User: The target is a DUF2188 domain-containing protein from an unclassified Methylobacterium: MARERFTVNPNGDKGWTVKKGGAVIANTATQEDGIDRAVTAAKKVENGGGKAQVLIKNREGKVRDERTYGDDPNPPKG

The starting antibody Fv is: VH: EVQLVESGGGLVQPGGSLRLSCAASGFTFSSYDMSWVRQAPGKGLEWVSVIDGRGSTYYADSVKGRFTISRHNSKNTLYLQMNSLRAEDTAVYYCARNTYSSSVWGQGTTVTVSS VL: DIVMTQSPSFLSASVGDRVTITCRASQGIGEYNLAWYQQKPGKAPKLLIYAADTLKSGVPSRFSGSGSGTEFTLTISSLQPEDFATYYCQQNRGFPILTFGQGTKLEIK

Where is the site?

Expert: It spans the target's helix from E32 to N47, the strand from V24 to T28, and nearby residues including K14, A29, T30 and R59. All structures and binding effects here are computational predictions, not measurements. Numbering is sequential along each chain, and each variant is compared with the parent sequence, the best design so far.

User: What do heavy Y58W/Y100K and light G94S/F95H do to predicted affinity?

Expert: They reduce it sharply, leaving no reliable pose. In the parent, heavy Y58 (CDR-H2) lies against target G15 and A29, heavy Y100 (CDR-H3) against D36, R37 and T40, and light F95 (CDR-L3) against N27 through A29. Altering three aromatic contacts together may be too disruptive.

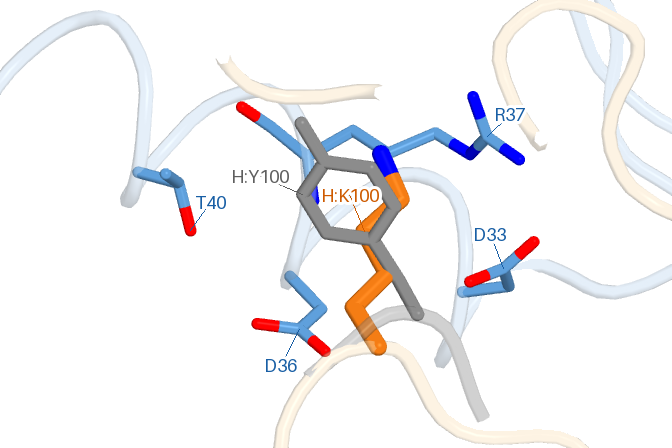
Heavy Y100K overlaid on the parent's pose near target D33, D36, R37 and T40, with the old side chain gray, the new one orange and target residues blue. Only one of the repeated predictions is pictured each time, with dashes for its possible hydrogen bonds; the text follows the consensus of the predictions, so the two can differ.

User: Can the heavy R54L/T99L, light G94L/F95P variant out-bind the parent sequence in the predictions?

Expert: No, it falls far short, with no dependable pose. Light F95 forms a backbone hydrogen bond with target N27, and proline both removes the aromatic ring and constrains that backbone. This may outweigh removing heavy R54's charge (CDR-H2) from beside target R59.

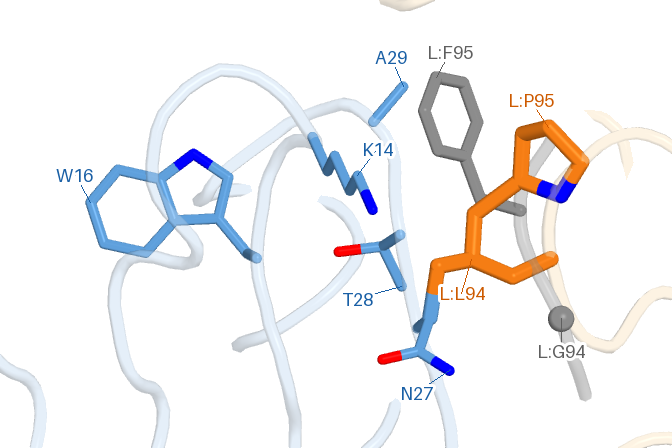
Light G94L/F95P with target K14, W16, N27, T28 and A29.

User: For predicted binding, is heavy Y58W with light Y32W an upgrade or a downgrade?

Expert: A downgrade. Heavy W58 fails to keep the tyrosine's contacts. In CDR-L1, light W32 still touches target K20, I25 and A41, but loses the hydrogen bond to K20 and the packing on K44. Heavy D52's salt bridge to target R59 also disappears, suggesting the larger rings unsettle the fit.

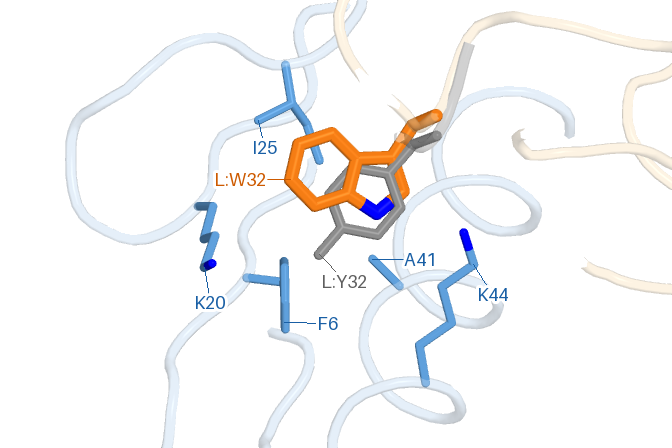
Light Y32W with target F6, K20, I25, A41 and K44.

User: Estimate whether light T54K/G94N/F95G/L98A improves, impairs or maintains binding.

Expert: It likely impairs it severely, and no clear pose emerges. Glycine strips away light F95's packing surface, while K54 in CDR-L2 puts a positive charge near target K44. Either could matter; light G94 and L98 have little or no target contact to lose.

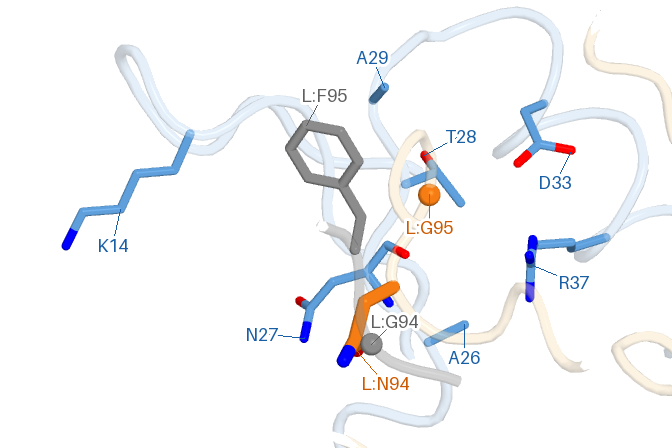
Light G94N/F95G overlaid on the parent's pose near target N27, T28 and A29.

User: Is predicted binding diminished with heavy R54Q/T99S and light N33K/T54S?

Expert: Yes, greatly, and the pose is uncertain. Light N33 in CDR-L1 links the target's strand and helix, hydrogen bonding to the I25 backbone and to R37. A long, positive lysine seems poorly suited beside that arginine, though the other replacements may contribute.

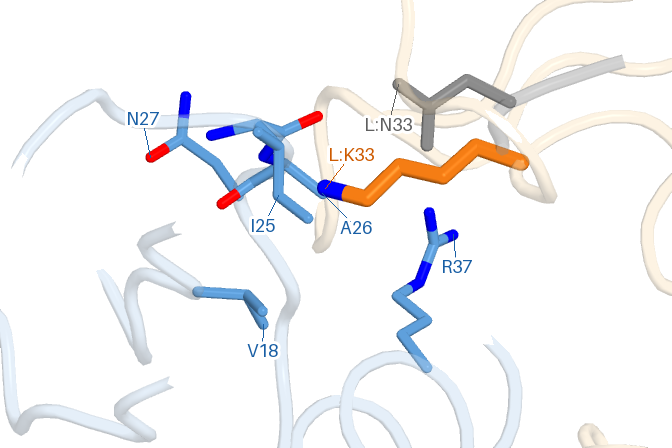
Light N33K overlaid on the parent's pose near target I25 and R37.

User: Tell me what heavy Y58E/T99V with light Y32F does to modelled affinity.

Expert: It lowers it substantially, with no trustworthy pose. Light F32 lacks the hydroxyl that bonds to target K20, and heavy E58 puts a charge where a ring meets target G15 and A29. Their separate effects are unknown.

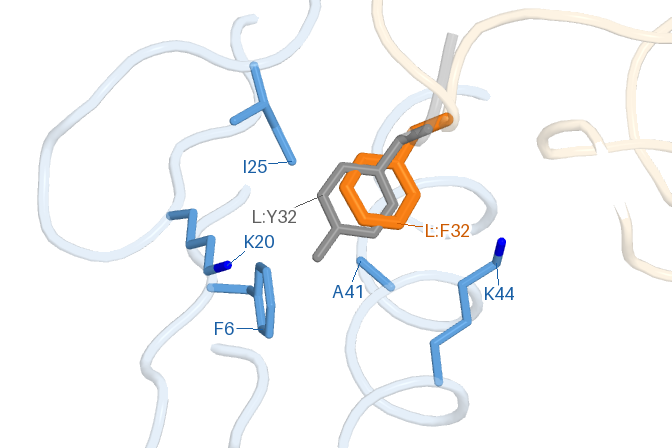
Light Y32F with target K20, I25, A41 and K44.

User: What does heavy D52Y/Y58H do to predicted affinity?

Expert: It reduces it steeply, and no pose is convincing. Both positions lie in CDR-H2. Tyrosine cannot make heavy D52's salt bridge to target R59, and histidine offers a smaller, more polar surface to G15 and A29.

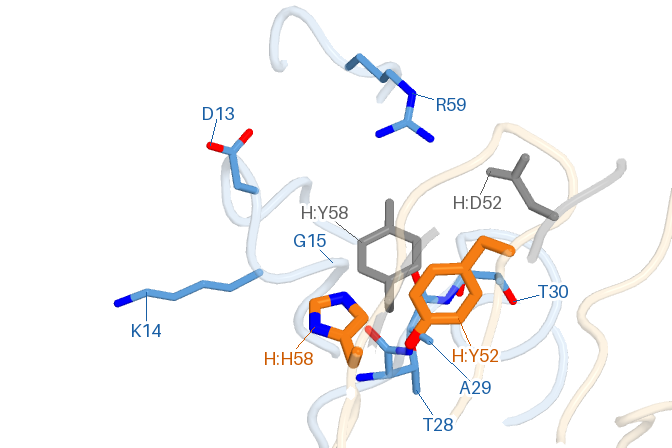
Heavy D52Y/Y58H overlaid on the parent's pose near target G15, A29 and R59.

User: Is heavy D33S with light Y32V/K56Q expected to out-bind the parent sequence?

Expert: Yes, it is. Heavy S33 in CDR-H1 gives up a hydrogen bond to target T30 but removes a negative charge near E32. Light V32 sits against the target helix at R37, A41 and K44, so the K20 hydrogen bond appears dispensable. Light position 56 has no steady contact either way. Charge relief and a compact fit may both help, and all three replacements enter the parent sequence.

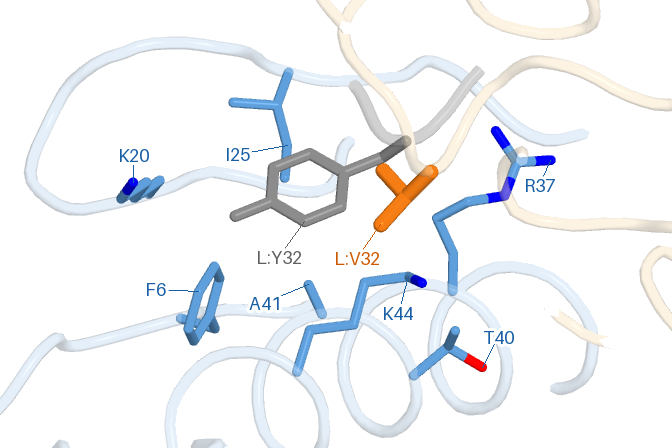
Light Y32V with target K20, I25, R37, A41 and K44.

User: Is heavy R54D/Y58W a predicted upgrade or downgrade for binding?

Expert: A large downgrade. Heavy R54 rests against target R59 despite their like charges, whereas the shorter aspartate hardly reaches it. Heavy W58 touches target K14, as Y58 does in this parent. Lost packing may contribute, but the contacts do not explain so large a drop.

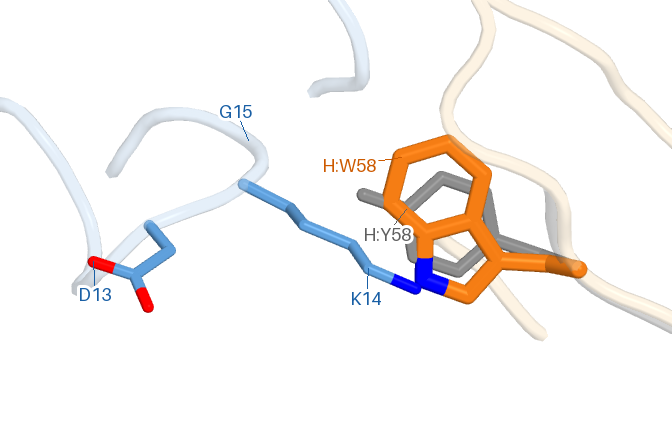
Heavy Y58W with target D13, K14 and G15.

User: Estimate how heavy Y32H with light N92E affects binding.

Expert: It likely impairs it badly. Light E92 in CDR-L3 trades asparagine's hydrogen bonds to target R37 for a salt bridge. Meanwhile, light V32 loses target K44, and light F95 loses its backbone bond to N27. Heavy position 32 only grazes target E32 either way. The new charge pair may come at the expense of the surrounding fit.

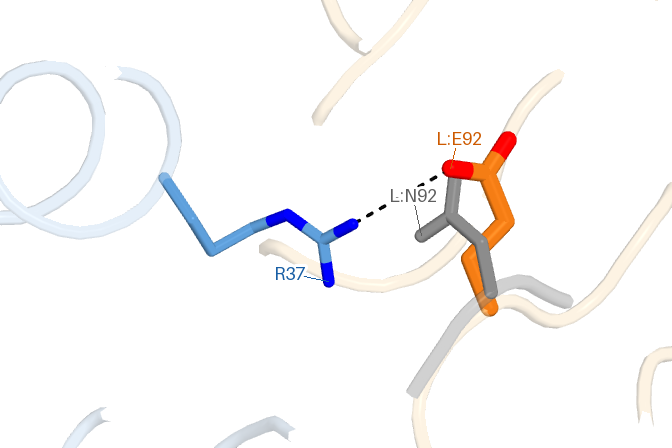
Light N92E with target R37.

User: Is computed binding diminished with heavy S101N and light N92S/F95Q?

Expert: Yes, heavily, and the pose is unresolved. The replacements alter heavy S101 in CDR-H3, which hydrogen bonds to target D36, light N92, which bonds to R37, and the light F95 ring. Staying polar may not preserve hydrogen bonds when side-chain length changes.

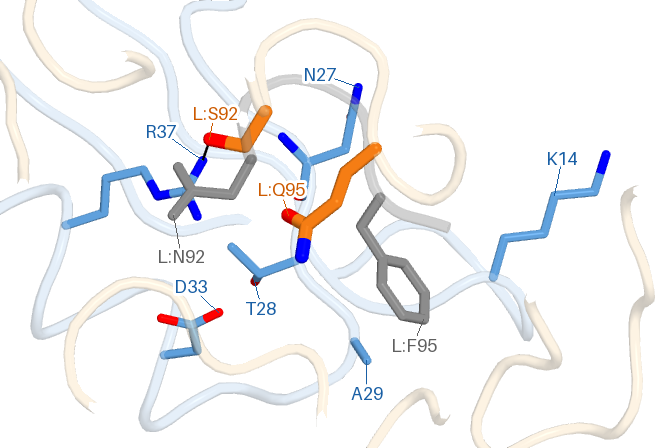
Light N92S/F95Q with target N27, T28, A29 and R37.

User: Tell me what light I29S/R93Y/G94T does to predicted affinity.

Expert: It lowers it drastically, leaving no credible pose. Light R93 in CDR-L3 follows the target strand, bonding to the V24 and N27 backbones and resting on I25. Tyrosine probably cannot copy that arrangement. Light I29 and G94 only brush the target, but could shape their loops.

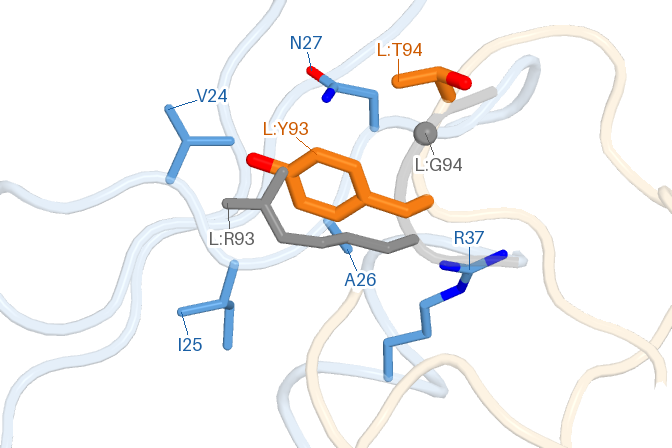
Light R93Y/G94T with target V24, I25, A26, N27 and R37.

User: What does light E31D/G94Q do to modelled affinity?

Expert: It raises it, and both replacements join the parent sequence. Light D31 in CDR-L1 lies against target K44 as glutamate does, keeping an acid beside the lysine. Light Q94 has no lasting target contact, where glycine skims N27. These contacts leave the gain unexplained.

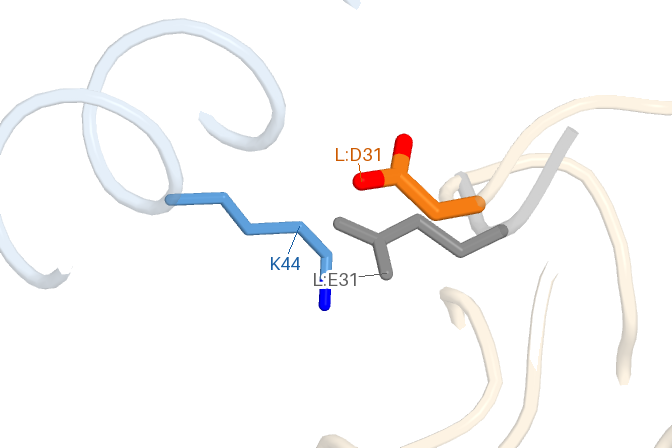
Light E31D with target K44.

User: Can heavy R54G with light V32Y/N33D out-bind the parent sequence in the predictions?

Expert: No, it falls far short. Light Y32 regains its bond to target K20, but light D33 loses asparagine's bonds to I25 and R37. Heavy G54 merely grazes target A29. The pose shifts, bringing CDR-H1 onto target T30 and E32 while light R93 loses V24 and I25. The new contacts apparently cannot compensate.

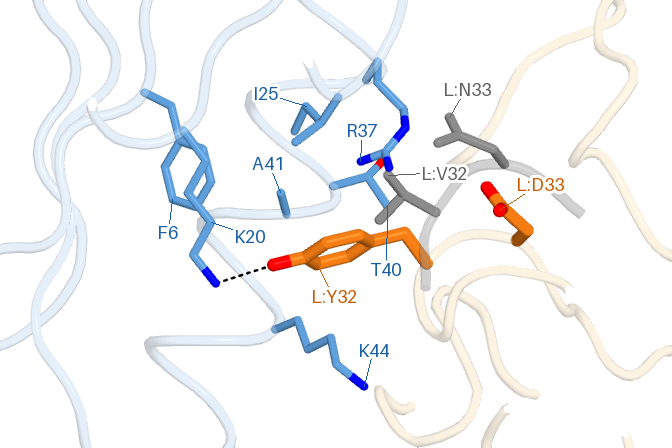
Light V32Y/N33D with target K20, I25, R37, A41 and K44.

User: For expected binding, is heavy S31P with light V32L/R93Y an upgrade or a downgrade?

Expert: A major downgrade. Light L32 gains target I25 but loses R37 and T40. Light Y93 meets target I25, A26 and N27, yet lacks arginine's bond to the V24 backbone. Heavy P31 in CDR-H1 scarcely touches target T30. Poorer fit to both helix and strand is plausible.

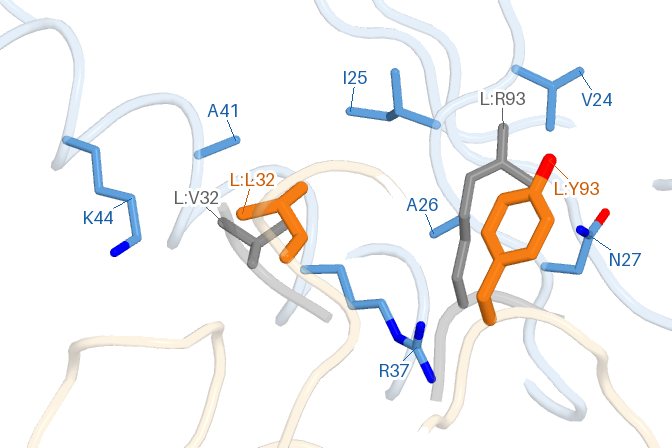
Light V32L/R93Y with target V24, I25, N27, R37, A41 and K44.

User: Estimate the effect on binding of heavy S31D/S33N/S56D with light A51P.

Expert: Likely a severe impairment, without a well-defined pose. Light A51 in CDR-L2 hydrogen bonds to target K44 through its backbone, which proline could distort. The heavy serines have little or no contact, though an added acid in CDR-H1 might be repelled by target E32.

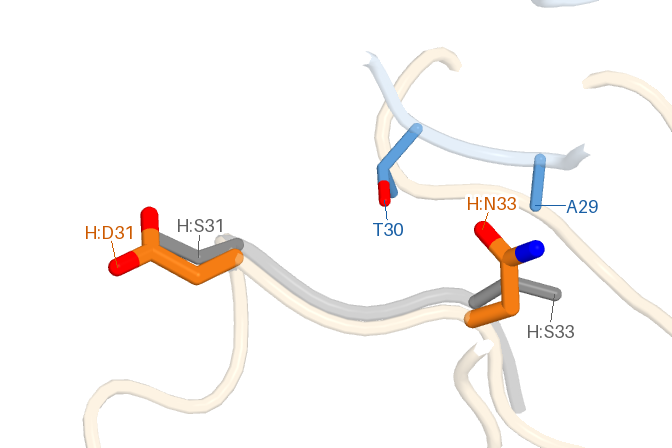
Heavy S31D/S33N overlaid on the parent's pose near target A29 and T30.

User: Is predicted binding diminished with heavy T99I/Y100S and light T54F/I97G?

Expert: No, it is enhanced, and all four carry forward. In CDR-H3, heavy S100 surrenders most of tyrosine's packing, but I99 now lies against target E32, D33 and D36. Light F54 covers target T40, K43 and K44, where threonine only brushes K44, and light D31 gains a salt bridge to K44. Light position 97 stays off the interface. Nonpolar groups can pack on the carbon portions of charged side chains, which may explain the joint gain.

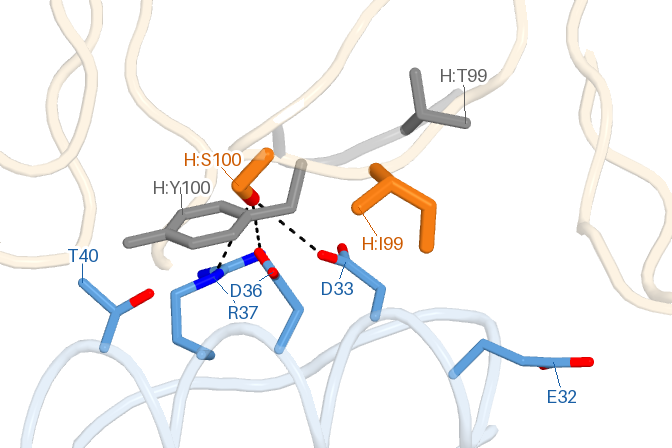
Heavy T99I/Y100S with target E32, D33, D36, R37 and T40.

User: Tell me what heavy Y58L with light R93D/F95Q does to computed affinity.

Expert: It lowers it. Heavy L58 loses contact with target A29. Light D93 hydrogen bonds to target N27 but gives up V24 and I25, and light Q95 keeps N27 while losing T28 and A29. Light Q94 adds a backbone bond to N27, apparently too little to offset the reduced coverage.

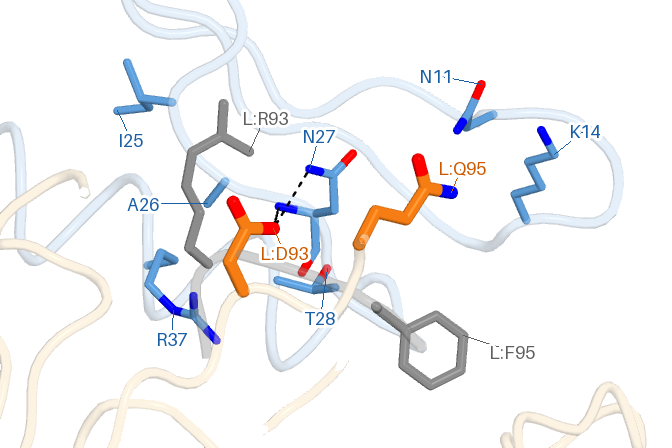
Light R93D/F95Q with target I25, A26, N27 and T28.

User: Which design is best overall?

Expert: The one carrying heavy D33S/T99I/Y100S and light E31D/Y32V/T54F/K56Q/G94Q/I97G, predicted to bind far better than the start, with a confidently modelled interface: VH: EVQLVESGGGLVQPGGSLRLSCAASGFTFSSYSMSWVRQAPGKGLEWVSVIDGRGSTYYADSVKGRFTISRHNSKNTLYLQMNSLRAEDTAVYYCARNISSSSVWGQGTTVTVSS VL: DIVMTQSPSFLSASVGDRVTITCRASQGIGDVNLAWYQQKPGKAPKLLIYAADFLQSGVPSRFSGSGSGTEFTLTISSLQPEDFATYYCQQNRQFPGLTFGQGTKLEIK

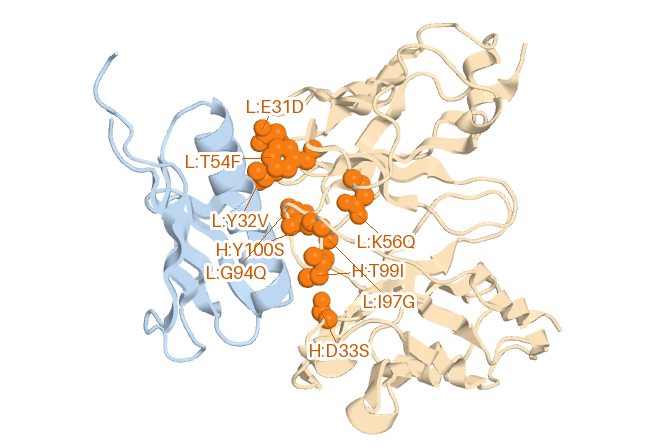
The final complex, with the target pale blue, the binder pale orange and side chains that differ from the start as orange spheres.

User: What does this target want from a binder?

Expert: Along the target strand, the predictions favor light R93 reaching the V24 and I25 backbones and aromatic light F95 covering N27 through A29, with heavy Y58 beside A29. They favor neutral amides at light N33 and N92 for target R37, and small, polar heavy S101 for D36.

On the helix, they favor nonpolar packing from heavy I99, compact light V32, and aromatic light Y50 and F54. Acidic light D31 and D53 pair with target K44, while neutral heavy S33 avoids a like charge near E32.

They argue against larger residues at light 32, proline at light 51, and replacing heavy Y58 or light N33, N92, R93 or F95. Even an acid facing target R37 accompanies weaker predicted binding. Every variant combines replacements, so these preferences for individual positions remain inferences.